Interviewer: The target is the dinitrogenase iron-molybdenum cofactor protein from Eubacteriales, possibly a single domain of it: MKIAVTYENEQIFQHFGHCEAFKVYEVENSKVLSSQVVGTGGSGHEALAVFLKNLGVETLICGGIGGGARTALAQAGIELYPGASGNADEAVDALLKGNLAYDPDTMCNHHHEGGEHSCHGHGGSCSH

The starting binder is an antibody Fv: VH: QVQLVQSGAEVKKPGASVKVSCKASGYNITRYYINWMRQAPGQGLEWMGWIKLRLGQTKYADKFQGRVTFTLDTSISTAYMELSRLRSDDTAVYYCARGGWAASELPAYWGQGTLVTVSS VL: DVVMTQSPLSLPVTLGQPASISCRSSQSLLLSGGNSALHWYLQKPGQSPQLLIYKASNRASGVPDRFSGSGSGTDFTLKISRVEAEDVGVYYCMQNLNMRATFGQGTKLEIK

Computed backbone of the complex, before any changes:
């Protein structure tokens, strides 16, 4: 099976729709056999979901993610583990050991700067 | 209708094994975690672990590691929990429940429970 | 392991009076999104447990609004504004951080 992580500089990248690379892990019997970083060549949640599906990815670990992206990934048959952070390799190892720290109900994880709706600091910044 | 129906009560001797079944209907058993819990007489609920087919994974609570095995038979939509080397303090009602970790996947659908009595 | 501690363990209540149950965890249950991985279950006599409250404060489908949950991080409270006879049973808090689960010891609610 294949597990992907939104990826930048060894870390989980926090903005799914802006993700420029995934680290893709080949996994068998709960062990990583190999991994590679693949560039996306595009953006937007529909294009990224199709990209992952065409790679044969079955499971995605990511940081922040929106409702449109969740829908696109579900339609592609990809199981989602959102709201994770930190080192990508360690997150995959933790998922395979059943110890991953993530937020399964993550819908939006960003700060708004001037001129728009803000998150956090006034009651759970992202609304549905 | 999501429904989980468990096998009937069992009486076992110390040192034996027991295998409890949990038949799922109303959903695809491969899409969700199946959790196992138990409750000794007069005691609280205790989580035993889960099985998830997509990942090919089982997770066992540390207390049960090495004594418990979870399996799935997708052809008959049935999950199994097998506990070996039974002791008298394994006497409990055993529950299966569908659920994961997201709010929409929390254990909200429980089997009716299976009483396992371990006595000499 | 995360240890969940409930108080009180036995709660006799007069019909129509409020009830309050405390749950504390040995570590923070706060998720990156600001929610807490803390849920409440009721087990009525002779029944399987049923979900009452998820993510500290959200009522599950079909749960009366006399039930409410509050708290964040390590300290949580379940309140019943007016206890009815059907509320008898054992209440459990449950945490599910990091793909594992732990139940509190349970609080047995009885009518005086």
């Amino acid at each position: 099976m294949k597990i992907a992580v939104t990826y930048e500089n060894e870390q989980i990248f926090q903005h799914f729709g802006h993700c420029e690379a995934f680290k893709v892990y080949e996994v068998e019997n709960s062990k990583v056999l190999s991994s590679q970083v693949v560039g996306t060549g595009g953006s937007g949640h529909e294009a990224l979901a199709v990209f992952l599906k065409n790679l044969g990815v079955e499971t995605l670990i990511c940081g922040g993610i929106g409702g449109g992206a969740r829908t696109a990934l579900a339609q592609a048959g990809i199981e989602l583990y959102p709201g994770a952070s930190g080192n990508a390799d360690e997150a995959v190892d933790a998922l395979l050991k059943g110890n991953l720290a993530y937020d399964p109900d993550t819908m939006c994880n960003h700060h708004h700067e001037g001129g728009e709706h803000s998150c956090h600091g006034h009651g759970g910044s992202c609304s549905h | 209708q999501v429904q989980l129906v468990q096998s009937g009560a069992e009486v076992k001797k110390p040192g034996a094994s027991v295998k409890v079944s949990c038949k799922a209907s109303g959903y695809n058993i491969t899409r969700y975690y199946i959790n196992w819990m138990r409750q000794a007489p007069g005691q609280g609920l205790e989580w035993m672990g889960w099985i998830k087919l997509r990942l090919g994974q089982t997770k066992y609570a540390d207390k049960f590691q090495g004594r418990v095995t979870f399996t799935l038979d997708t052809s008959i939509s049935t999950a199994y929990m097998e506990l070996s080397r039974l002791r008298s303090d394994d006497t409990a009602v055993y529950y299966c429940a569908r659920g994961g970790w997201a709010a929409s996947e929390l254990p909200a659908y429980w089997g009716q429970g299976t009483l396992v009595t371990v006595s000499s | 392991d995360v240890v969940m501690t409930q108080s009180p363990l036995s709660l006799p209540v007069t019909l129509g009076q409020p009830a309050s149950i405390s749950c504390r965890s040995s570590q923070s249950l706060l998720l990156s999104g600001g929610n807490s991985a803390l849920h409440w279950y009721l087990q009525k006599p002779g029944q399987s447990p049923q979900l009452l409250i998820y993510k500290a404060s959200n009522r599950a489908s079909g749960v009366p609004d006399r039930f409410s949950g509050s708290g964040s991080g390590t300290d949580f409270t379940l309140k019943i504004s007016r206890v009815e006879a059907e509320d008898v049973g054992v209440y459990y808090c449950m945490q599910n951080l990091n793909m594992r689960a732990t139940f509190g010891q349970g609080t047995k609610l009885e009518i005086k």

Where do they meet?

Designer: The heavy chain reaches target E79, Y81 and the stretch from L95 to N99, and both chains meet the target loop around D103 and P104. Numbering is sequential along each chain. All structures and binding effects here are computed, with no experimental test behind them.

Interviewer: What happens with heavy-chain A102→W?

Designer: The alanine, in CDR-H3, rests against target P104. Predicted binding is far weaker with tryptophan, and no reliable pose emerges. The large ring probably lacks room in this arrangement. The start remains the incumbent, our best design so far.

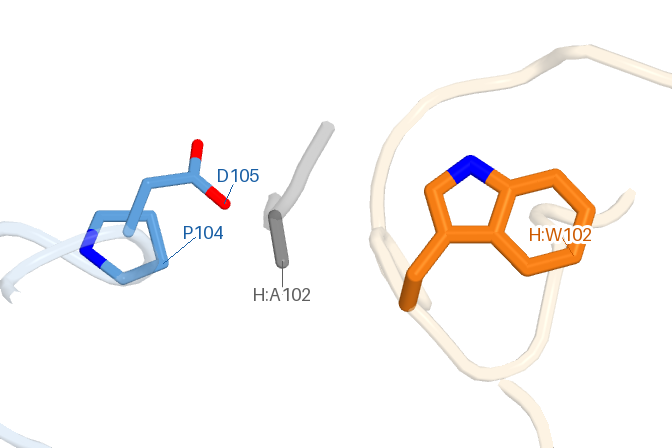
Heavy-chain A102→W is overlaid on the earlier pose near target P104 and D105, with the old side chain gray, the new one orange and target residues blue. Dashes in these pictures mark polar contacts in a single prediction; the text goes by what most predictions agree on, which may be fewer bonds.

Interviewer: And heavy-chain K59→N together with heavy-chain A103→R?

Designer: The lysine touches target G98 and hydrogen-bonds to target N99 and the K97 backbone, while the alanine's backbone bonds to target D105. This design scores far below the incumbent and has no dependable pose. Asparagine may be too short, or arginine too bulky, but their effects cannot be separated.

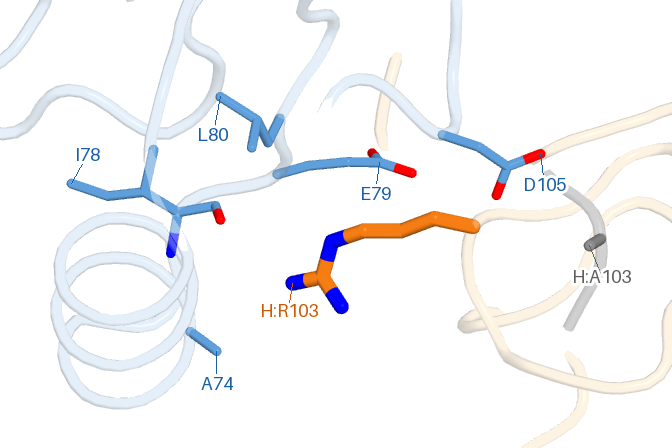
Heavy-chain A103→R is overlaid on the earlier pose, with target I78, E79, L80 and D105.

Interviewer: What about heavy-chain Q57→N?

Designer: This CDR-H2 glutamine hydrogen-bonds to the backbone of target L95 and L96 and leans on L96. Predicted binding is improved, making this the incumbent. Asparagine keeps the bonds without the packing. Heavy-chain G56 gains a backbone bond to target S30, while light-chain S32 loses its bond to target G83. The shorter amide may let the loop settle closer.

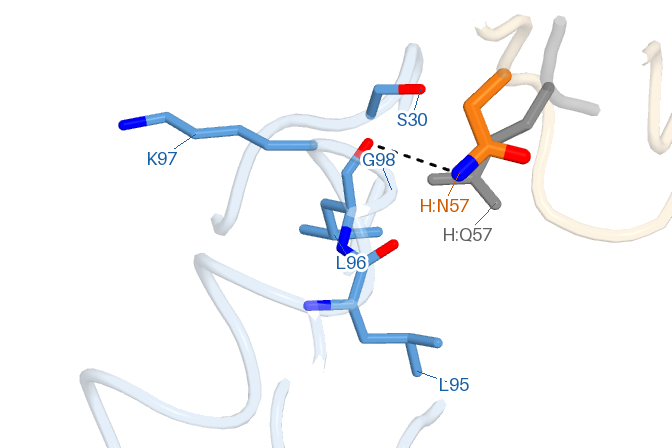
Heavy-chain Q57→N is shown with target S30, L95 and L96.

Interviewer: How does heavy-chain W101→Q fare?

Designer: The tryptophan lies against target Y102 and P104. The modelled interaction gets much weaker, leaving no trustworthy pose. A flexible, polar glutamine is probably a poor replacement for a broad surface against those two rings.

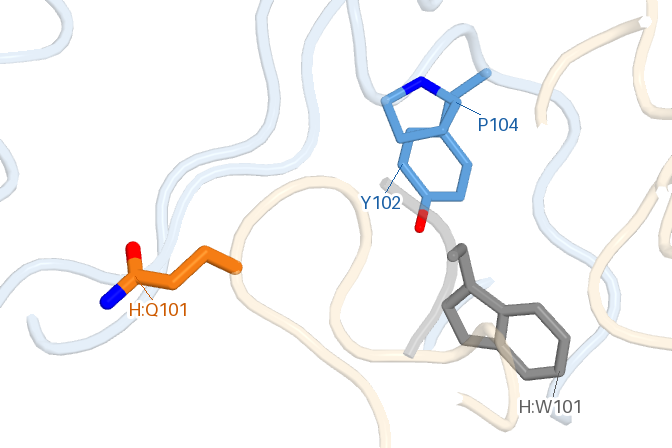
Heavy-chain W101→Q is overlaid on the earlier pose beside target Y102 and P104.

Interviewer: Suppose heavy-chain W101→G comes with heavy-chain A103→S.

Designer: That changes the same tryptophan and the alanine whose backbone bonds to target D105. The pair is predicted to impair binding severely, and the antibody cannot be placed with confidence. Lost ring packing is a plausible cause, though the serine may contribute.

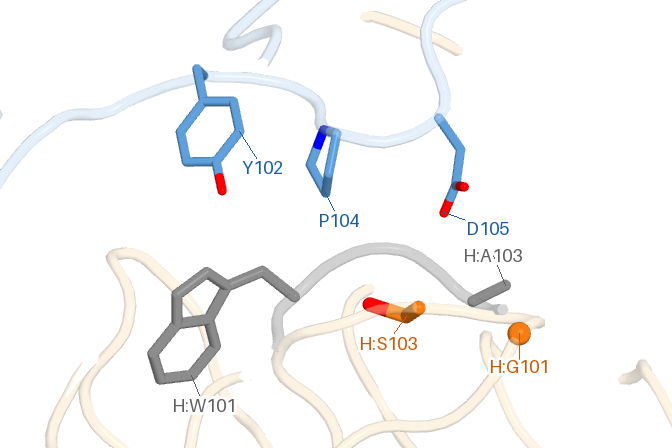
Heavy-chain W101→G and A103→S are overlaid on the earlier pose near target Y102, P104 and D105.

Interviewer: What does heavy-chain A102→Y do?

Designer: It replaces the small side chain touching target P104. Predicted binding is greatly reduced, with no clear pose. Tyrosine and tryptophan behave alike, suggesting that this arrangement of CDR-H3 cannot accommodate a large ring here.

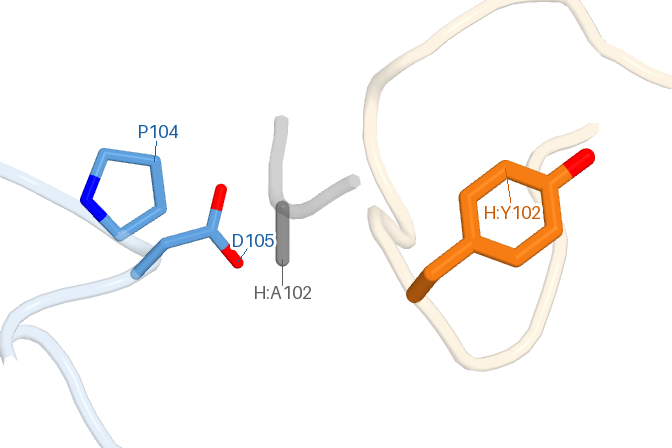
Heavy-chain A102→Y is overlaid on the earlier pose beside target P104 and D105.

Interviewer: And heavy-chain W101→G with light-chain G33→S?

Designer: The tryptophan covers target Y102 and P104, and the light-chain glycine bonds through its backbone to target D103. Predicted binding is far stronger, so both substitutions join the incumbent.

The pose shifts. The serine hydrogen-bonds to target D103 and sits against it, while the new glycine only grazes target T106 and C108. Heavy-chain R54 trades its bond to target G77 for salt bridges with E58 and E79, and the heavy-chain L55 backbone bonds to target S30. Heavy-chain A102 and A103 let go of target P104 and D105, respectively.

A hydroxyl suits aspartate, and removing the tryptophan may permit the shift. But the same glycine fares badly alongside heavy-chain A103→S, and neither substitution appears alone, so the credit belongs to the pair.

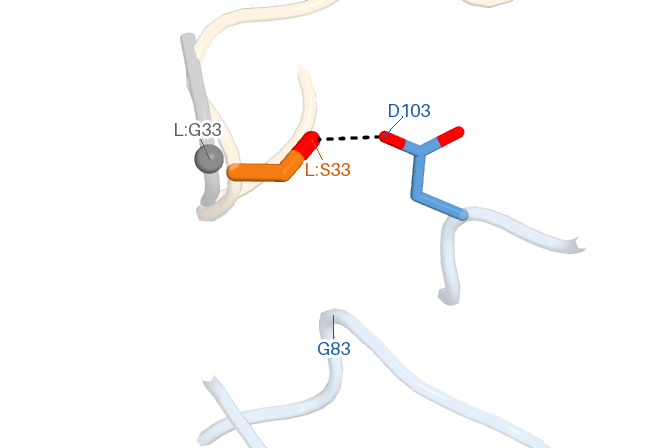
Light-chain G33→S is shown near target G83 and D103, with the old binder overlaid on the new pose.

Interviewer: What follows from light-chain K55→L?

Designer: In the incumbent, this lysine lies against target D103, forms a salt bridge with it and bonds to the target P104 backbone. With leucine, the modelled interaction gets far weaker and the pose is uncertain. Leucine offers neither charge nor a side-chain hydrogen bond, which likely explains the loss.

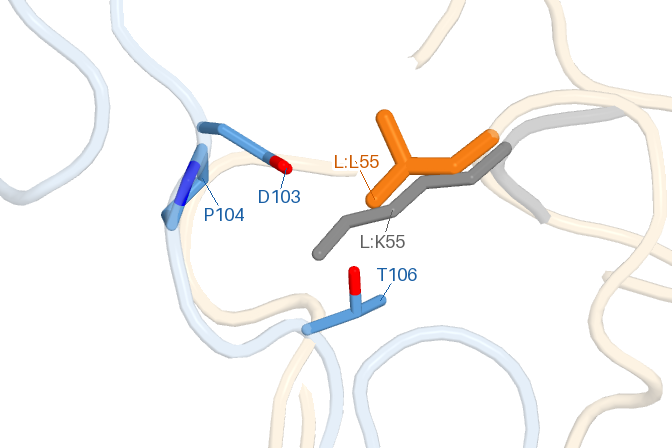
Light-chain K55→L is overlaid on the earlier pose near target D103, P104 and T106.

Interviewer: How about heavy-chain Y32→H?

Designer: This CDR-H1 tyrosine only brushes target E116. The design scores far below the incumbent. Histidine makes no consistent target contact, and packing disappears between heavy-chain S104 and target P104, and between heavy-chain Y109 and target M107. The tyrosine's own contact does not explain so large a drop; it may help support CDR-H3.

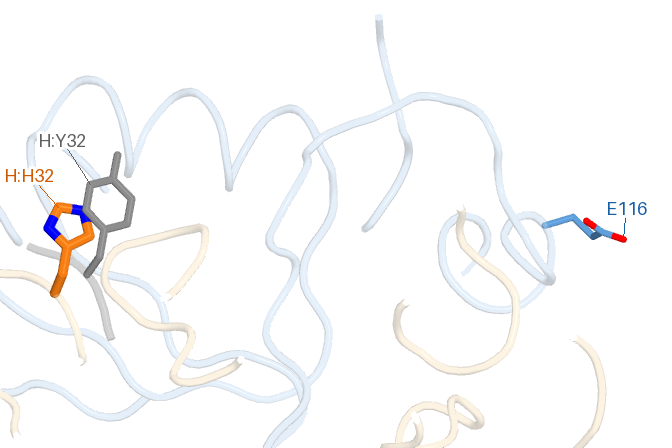
Heavy-chain Y32→H is shown with target E116.

Interviewer: What of light-chain Y54→G plus light-chain R59→T?

Designer: The framework tyrosine rests on target T106 and M107, while the arginine has no lasting target contact. Predicted binding is essentially unchanged, and the incumbent stays. Glycine scarcely reaches target T106, but light-chain K55 now packs there. Heavy-chain S104 exchanges its contact with target P104 for a bond to the D105 backbone. These adjustments may offset the missing ring.

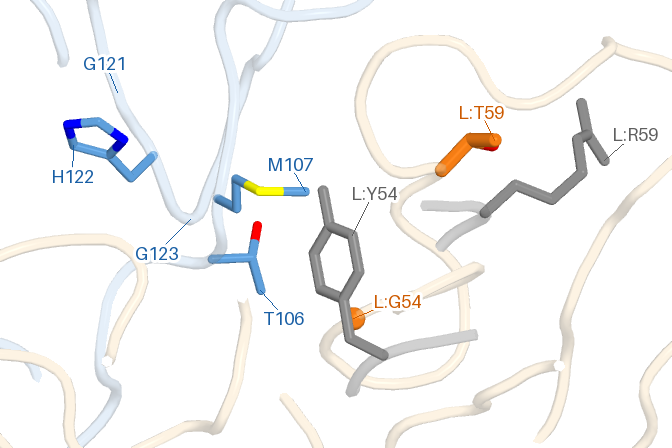
Light-chain Y54→G and R59→T are shown with target T106, M107 and H122.

Interviewer: And heavy-chain Y33→F with light-chain N35→I?

Designer: The tyrosine hydrogen-bonds to target Y81, and the asparagine touches and bonds to target D103. Predicted binding is sharply reduced. In a shifted pose, phenylalanine still lies against target Y81, but isoleucine hardly meets D103. Despite some new contacts elsewhere, heavy-chain R54 loses its bridge to target E58, and heavy-chain L55 leaves target M1 and S30. Both substitutions remove hydrogen-bonding groups, and either or both could be responsible.

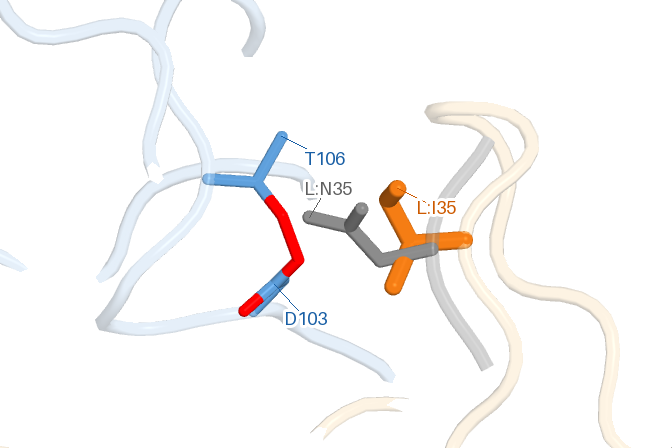
Light-chain N35→I is shown with target D103 and T106.

Interviewer: Where does heavy-chain R54→H land?

Designer: The arginine forms salt bridges with target E58 and E79 and lies along E79. Histidine is predicted to impair binding. It hydrogen-bonds to target E58, and the pose moves. Heavy-chain R31 picks up a bridge to target E79, while some light-chain packing is lost. Shorter and mostly uncharged, histidine probably cannot serve both glutamates.

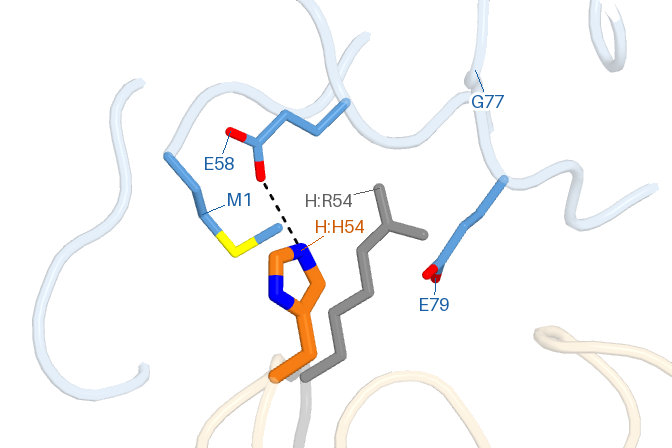
Heavy-chain R54→H is shown with target E58, G77 and E79.

Interviewer: What happens with light-chain S33→R?

Designer: The serine nestles against target D103 and hydrogen-bonds to it. Predicted binding is much weaker, with no credible pose. Although arginine complements aspartate in charge, it is probably too large for a spot that accepts glycine or serine.

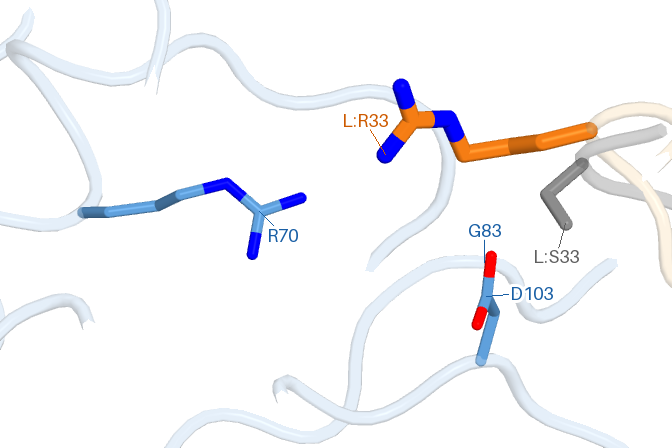
Light-chain S33→R is overlaid on the earlier pose near target R70, G83 and D103.

Interviewer: And heavy-chain A102→W on the present incumbent?

Designer: The alanine now touches target E79. The modelled interaction gets stronger, and this design becomes the incumbent. Tryptophan spreads across target G77, I78, E79 and H110. Heavy-chain R31 bonds to the target G77 backbone and gains packing and a salt bridge with E79, while heavy-chain R54 loses its packing there but keeps its bridges. The shift accompanying heavy-chain W101→G and light-chain G33→S apparently gives the ring room that it lacks beside target P104.

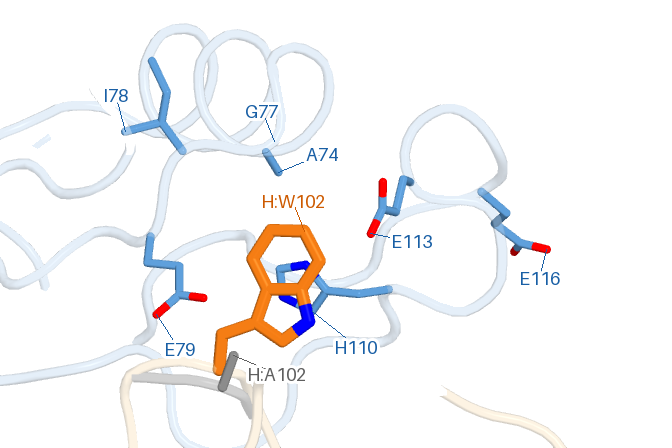
Heavy-chain A102→W is shown with target G77, I78, E79 and H110.

Interviewer: Which design is best overall?

Designer: The one carrying heavy-chain Q57→N, W101→G and A102→W with light-chain G33→S. Its predicted binding is far stronger than the start's, and its sequence is: VH: QVQLVQSGAEVKKPGASVKVSCKASGYNITRYYINWMRQAPGQGLEWMGWIKLRLGNTKYADKFQGRVTFTLDTSISTAYMELSRLRSDDTAVYYCARGGGWASELPAYWGQGTLVTVSS VL: DVVMTQSPLSLPVTLGQPASISCRSSQSLLLSSGNSALHWYLQKPGQSPQLLIYKASNRASGVPDRFSGSGSGTDFTLKISRVEAEDVGVYYCMQNLNMRATFGQGTKLEIK

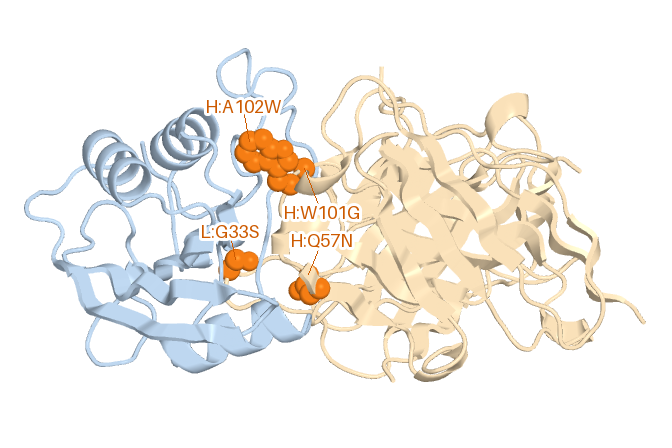
The whole final complex shows the target in pale blue, the binder in pale orange and side chains that differ from the start as orange spheres.

Interviewer: What does this target want from a binder?

Designer: The predictions favor polar partners around target D103: a small serine at light-chain 33, a positive lysine at light-chain 55 and probably asparagine at light-chain 35. Target E58 and E79 suit the long, charged heavy-chain R54, and the target L95 and L96 backbone suits the short amide of heavy-chain N57. Tyrosine is favored at heavy-chain 32, and possibly at heavy-chain 33, facing target Y81.

In CDR-H3, the predicted preference depends on pose. The starting arrangement favors tryptophan at heavy-chain 101 and a small neighbor at 102. With heavy-chain G101 and light-chain S33 together, tryptophan is favored at heavy-chain 102. The models argue against crowding light-chain 33, removing the positive charges that face the target's acidic residues, and adding bulk where the current pose leaves no room.